User: The target is a DUF6197 family protein from Streptomyces, possibly a single domain of it: MSETARILHQAARLIGTYGLHTGAQFAGPSDSFGSLHAPLDACAAIYIAAEGKGPSVFQHDEDASVRLIECSAPAMQAIRALSDALDTEPPYIQITDDHTVAEYVQHVSRWASSPVFSDEQPPSTSEVIGRILRTAEAIDAPRLAA

The starting minibinder has 66 residues: QLYDVLRGLTPNQQRFLRRLFRRFLRVRRELRRERGEPDSEEQEEEDEREGLRFARSFLEQYRRRR

Computed backbone of the complex, before any changes:
Amino acid sequence: MSETARILHQAARLIGTYGLHTGAQFAGPSDSFGSLHAPLDACAAIYIAAEGKGPSVFQHDEDASVRLIECSAPAMQAIRALSDALDTEPPYIQITDDHTVAEYVQHVSRWASSPVFSDEQPPSTSEVIGRILRTAEAIDAPRLAA
Amino acid sequence: QLYDVLRGLTPNQQRFLRRLFRRFLRVRRELRRERGEPDSEEQEEEDEREGLRFARSFLEQYRRRR
């Protein structure tokens, strides 16, 4: 099993265990111990699966949380894989005429929790978990035709 | 100013565009440092104007895709 697929499988398990956080921030309120017992944003779950820890910043500082996630190469590989599997494109930022960056974290996070420019309902927690698992399977399972 | 671009957007839309705008400014600053170029008030003001132009264009383009 590739590391990226393992991370995605673990993220799906975390979301199934603790619930999916929607709205601002990257995690819901936790108990007094600050553990992994809070509902998690999809990108937070991927980060925790990749790094093995749930930073408290996920509960109270959205910008710092995105920066922290973006500093994790294994988390970002998994987030990009999931972003690529979605039916929409990530937001692109044209920095200069020759330099564009993709907002993979916001793409995945907003898909899973709260549409930005649509009145459509977000996917259910089961649909989020299912998409993560299918993405992991596609990565790990190069199969013979048929 | 960013506030004017954000007027009339939902809180979720505002958070989304603020993140894009902040990243625009941060990457611009990082690119200047990578190229050995100075960070001046004039350069920061230009980045802000370009960032606001990007934010307006992004919002326009995104609405058309619906």

Where do they meet?

Advisor: The binder's second and third helices lie across a site with a nonpolar strand (target Ile93 and Ile95), loops bearing Pro91, Val116 and Phe117, and helices carrying charged residues such as Glu62, Glu70 and Arg110. All structures and binding outcomes here are computed from modelled interfaces, not measured. Each round mutates the template, meaning the best design so far.

User: How would you describe the impact of R28H on binding?

Advisor: Strongly negative, the predictions say. Arg28, on the binder's second helix, lies against target Ile95 and hydrogen-bonds to its backbone. Histidine may be too short to do the same, but the mutant has no reliable modelled placement, so that is an inference.

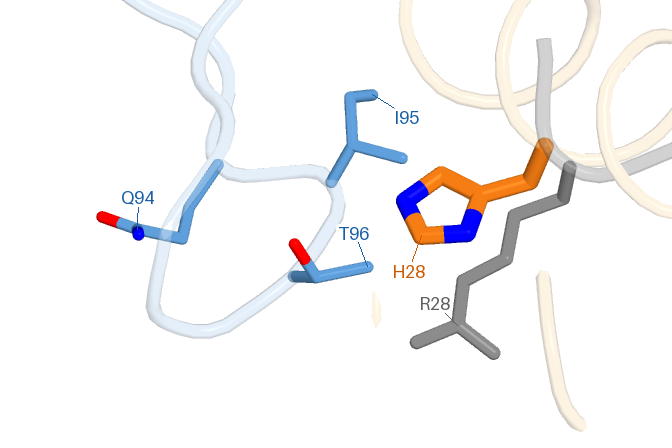
R28H beside target Gln94, Ile95 and Thr96, with the old side chain gray, the new one orange and target residues blue. These views use one predicted model apiece and draw its polar contacts as dashes; the text goes by what most predictions agree on, which may be fewer bonds.

User: Does L31N lose or gain affinity relative to the template?

Advisor: It is predicted to lose a great deal. Leu31, one turn further along, rests against target His99. Small, polar asparagine probably covers that ring poorly, though this complex is also too uncertain to read.

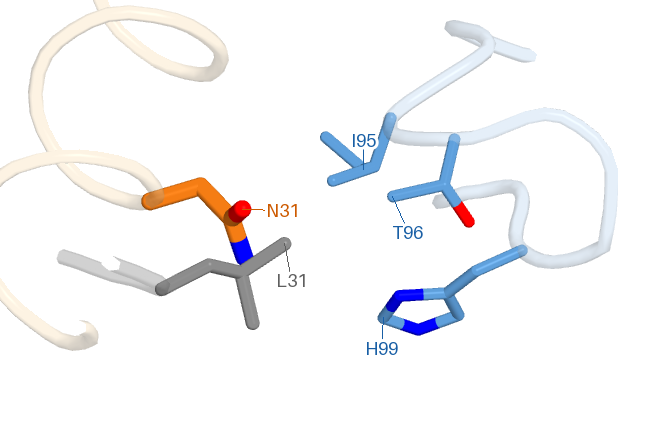
L31N with target Ile95, Thr96 and His99.

User: What is your best estimate for R15L: stronger, weaker or preserved binding?

Advisor: Weaker, by this estimate. Arg15, earlier in that helix, contacts target Ala24 but sits near the like charge of target Arg110. Leucine removes the repulsion yet only grazes its neighbours, apparently offering little in exchange for the lost contact.

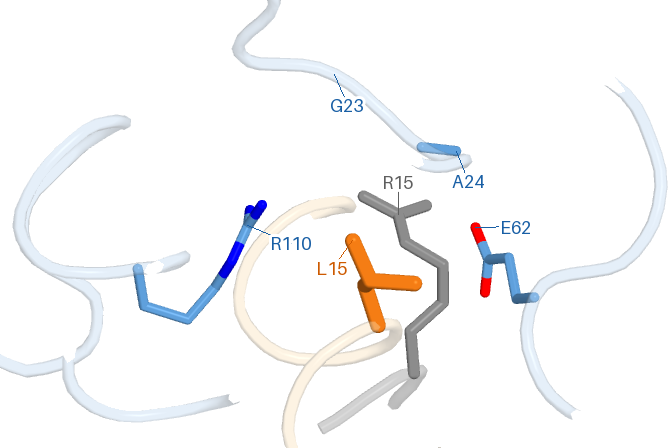
R15L with target Gly23, Ala24, Glu62 and Arg110.

User: What impact does Q13M have?

Advisor: Most likely negative, as modelled. Gln13, near the start of the second helix, touches target Val116 and Phe117 and hydrogen-bonds to the Val116 backbone. Methionine keeps the touch without the bond. Binder Thr10 picks up a bond there, but binder Phe16 and Leu59 leave Phe117, so the polar tip may help position the binder.

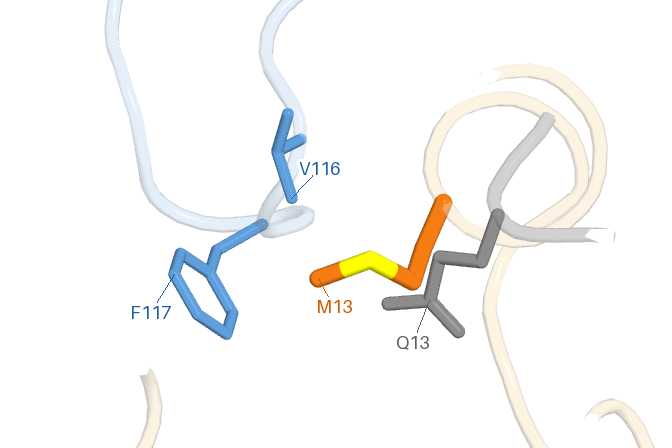
Q13M with target Val116 and Phe117.

User: Is affinity gained or lost with N12F?

Advisor: Lost, according to the prediction. Next door on the binder, Asn12 hydrogen-bonds to target Arg110 and the backbones of Ser114 and Pro115. Phenylalanine cannot make those bonds and meets only target Gly23, seemingly a poor trade.

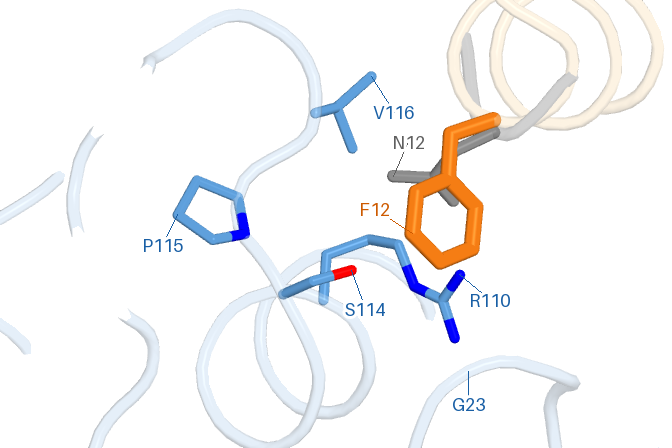
N12F with target Gly23, Arg110, Ser114, Pro115 and Val116.

User: Would Y62A strengthen, weaken or preserve binding?

Advisor: Preserve it, by this estimate. Tyr62, on the binder's third helix, leans on target Phe117, and alanine still reaches it. The large ring seems dispensable in this setting. With no clear gain, the template keeps tyrosine.

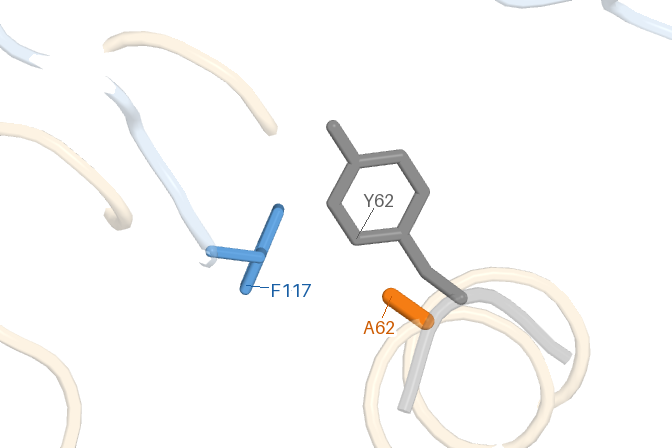
Y62A with target Phe117.

User: How would you describe the impact of F58Y?

Advisor: Positive, the predictions suggest. Binder residue 58, a turn earlier, sits against target Pro91 with either ring. The added hydroxyl could suit the nearby backbone, but this model shows no new bond to explain the gain. F58Y joins the template.

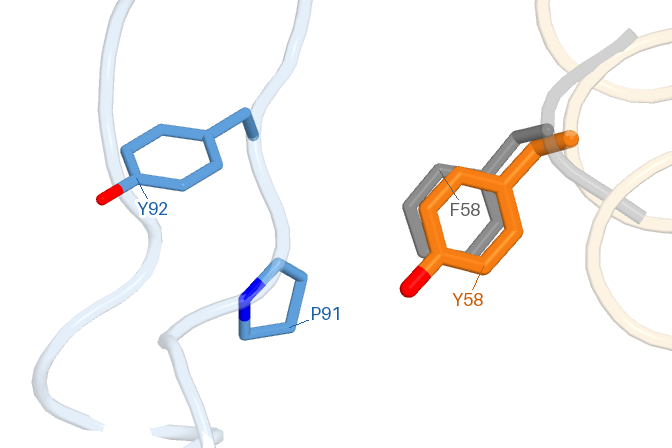
F58Y with target Pro91 and Tyr92.

User: Does R15D lose or gain affinity against that template?

Advisor: It gains predicted affinity. On the second helix, repulsion between binder Arg15 and target Arg110 gives way to a salt bridge from Asp15, which apparently outweighs the nearby negative charge of target Glu62. Since leucine fared worse here, attraction seems to matter beyond simply removing the positive charge.

R15D is carried forward too. In the updated template's model, binder Tyr58 hydrogen-bonds to the backbone of target Tyr92.

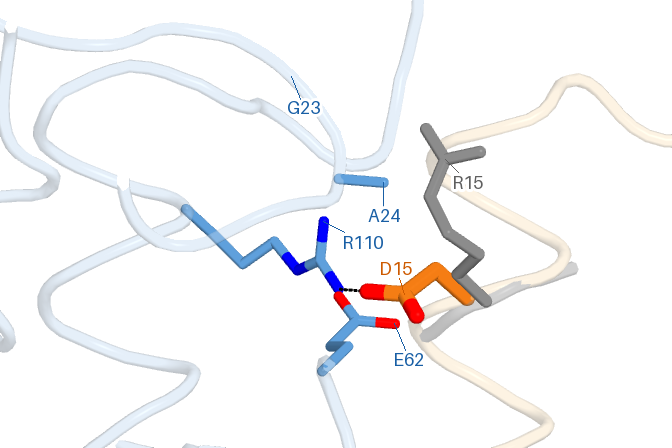
R15D with target Gly23, Ala24, Glu62 and Arg110.

User: What is your estimate for R19K?

Advisor: Weaker binding is expected. Arg19, a turn past Asp15, lies along target Glu62 and Gln106 and forms a salt bridge with Glu62. Lysine keeps the bridge and the Gln106 contact, but packs less against Glu62, and binder Tyr58 loses its backbone bond. Arginine's broad, flat tip may matter as well as its charge.

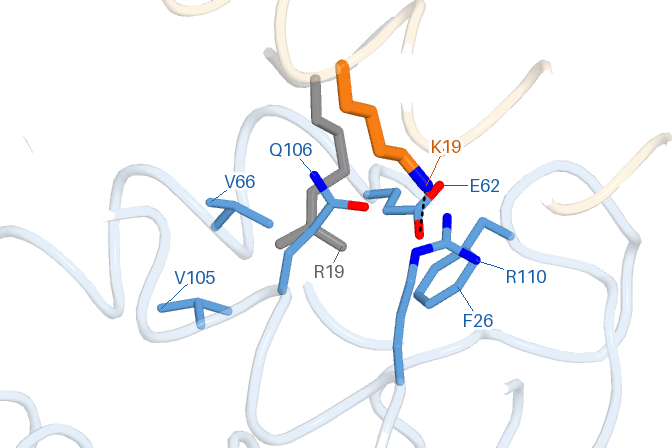
R19K with target Phe26, Glu62, Val66, Val105, Gln106 and Arg110.

User: What impact does F16L have on binding?

Advisor: A large negative one is predicted. Phe16, on the second helix, nestles among target Pro91, Gln106 and Val116, with a backbone hydrogen bond to Gln106. Leucine touches target Arg110 instead of Pro91 and loses the bond. It is probably too small to span this patch.

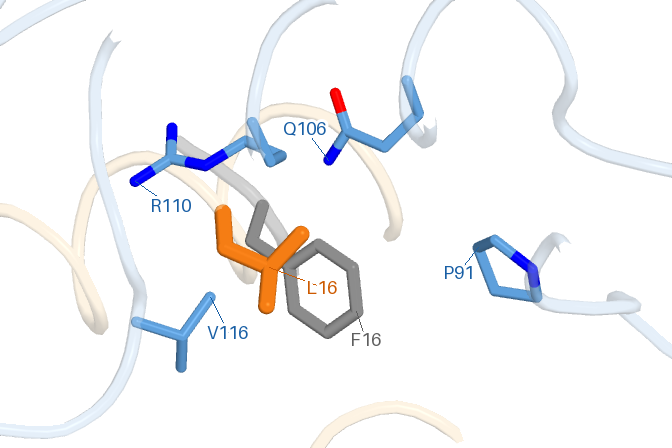
F16L with target Pro91, Gln106, Arg110 and Val116.

User: Does F54W lose or gain affinity?

Advisor: It loses substantially in the prediction. Phe54, on the third helix, covers target Ile93. Tryptophan also reaches Gln94, but binder Phe16 and Tyr58 lose their hydrogen bonds, even as Asn12 gains some. The extra bulk may nudge the binder out of position.

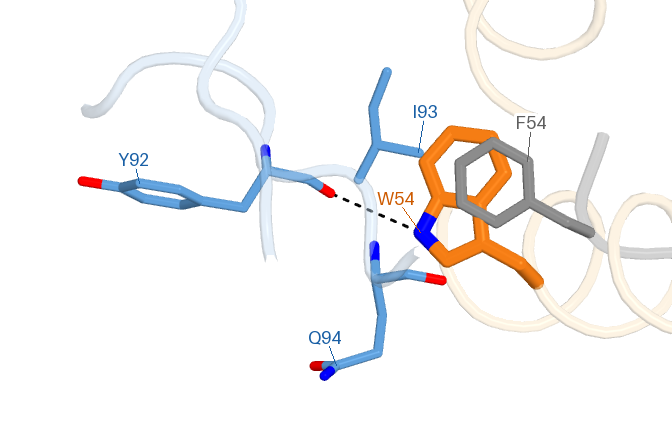
F54W with target Tyr92, Ile93 and Gln94.

User: Would Y62L strengthen, weaken or preserve binding?

Advisor: Weaken it, by this estimate. Binder Tyr62 now touches both Pro91 and Phe117 on the target. Leucine keeps only Phe117, and binder Gln13 and Tyr58 lose their backbone bonds. Alanine was tolerated in the earlier template, so size alone is no explanation; leucine's branched shape or the changed surroundings may be responsible.

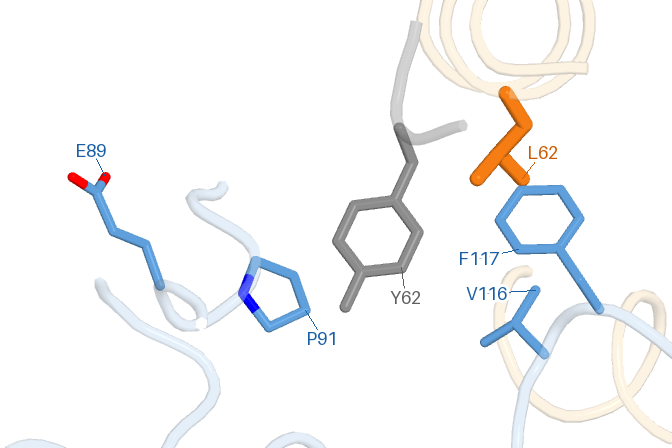
Y62L with target Glu89, Pro91, Val116 and Phe117.

User: How would you describe the impact of R26L?

Advisor: Sharply negative, as computed. Arg26, on the second helix, lies against target Arg67 despite their like charges and forms a salt bridge with target Glu70. Leucine only brushes Arg67 and cannot form the bridge, which probably matters more than relieving the repulsion.

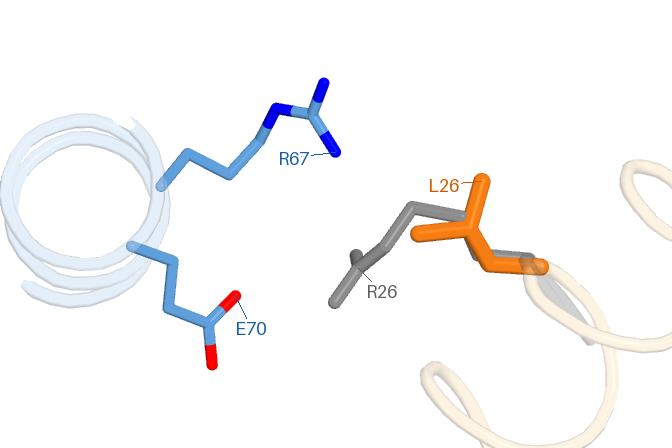
R26L with target Arg67 and Glu70.

User: Is affinity gained or lost with Y58W?

Advisor: A loss is predicted. On the third helix, tryptophan gives up tyrosine's bond to the target Tyr92 backbone and contacts target Phe117 instead. Of the three rings tried here, tyrosine fares best, perhaps because it pairs phenylalanine's shape with a well-placed hydroxyl.

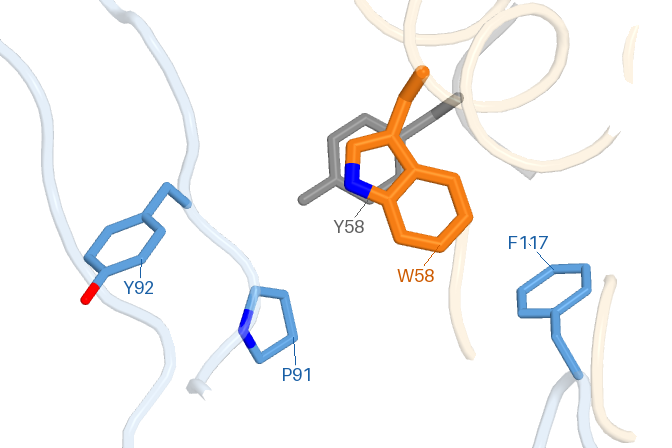
Y58W with target Pro91, Tyr92 and Phe117.

User: What is your best estimate for Q43A?

Advisor: Binding is preserved, by this estimate. Gln43 sits early in the binder's third helix, and neither it nor alanine makes lasting contact with the target, so little change makes sense. The template stays as it is.

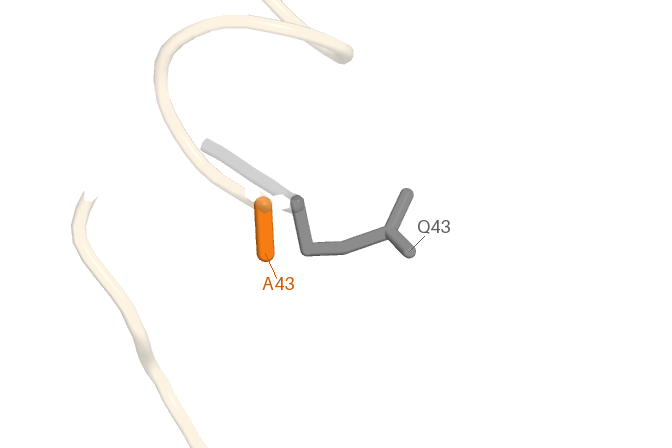
Q43A, with no target residue near enough to draw.

User: And the impact of R63Q?

Advisor: Strongly negative, by the prediction. Arg63, late in the third helix, lies against target Phe117 and forms a salt bridge with target Asp119. Shorter, neutral glutamine holds on to neither, suggesting that both reach and charge count here.

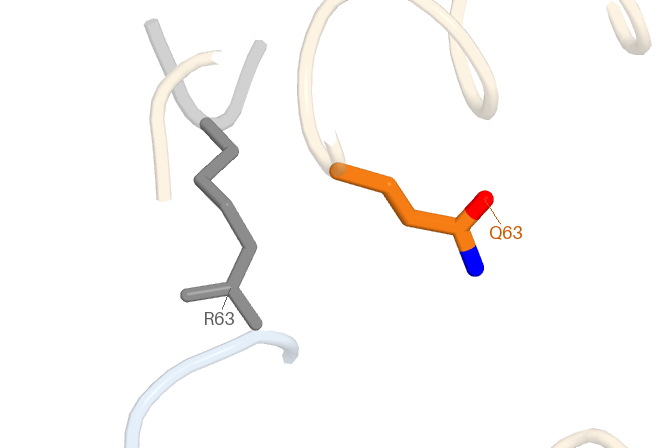
R63Q, with the old binder laid onto the new pose and no target residue near enough to draw.

User: Which design comes out best overall?

Advisor: The one carrying F58Y and R15D. It is predicted to bind far better than the start, with a confidently modelled interface. Its sequence is: QLYDVLRGLTPNQQDFLRRLFRRFLRVRRELRRERGEPDSEEQEEEDEREGLRFARSYLEQYRRRR

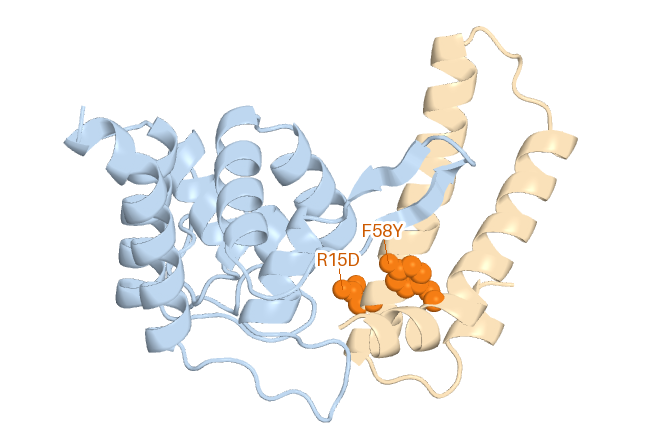
The whole final complex, with the target pale blue, the binder pale orange and side chains that differ from the start as orange spheres.

User: What does this target want from a binder?

Advisor: The predictions favor a nonpolar centre with closely fitted side chains: binder Phe16 among target Pro91, Gln106 and Val116, Phe54 on Ile93, and Leu31 on His99. Binder Leu20, Phe24 and Val27 also cover the target's isoleucines, though they are untested.

Around that centre, they favor polar groups that reach the target's backbone: binder Asn12 and Gln13 at the Pro115 and Val116 loop, Arg28 at Ile95, and tyrosine at 58 beside Tyr92. They also favor matched charges, with binder Asp15 facing target Arg110, and arginines at 19, 26 and 63 facing target Glu62, Glu70 and Asp119.

They disfavor replacing these polar partners with nonpolar ones, shortening the arginines, shrinking Phe16, making Leu31 polar, or putting tryptophan at 54 or 58. Binder position 62 tolerates alanine in one template but not leucine in another, while position 43, away from the target, accepts alanine with little predicted effect.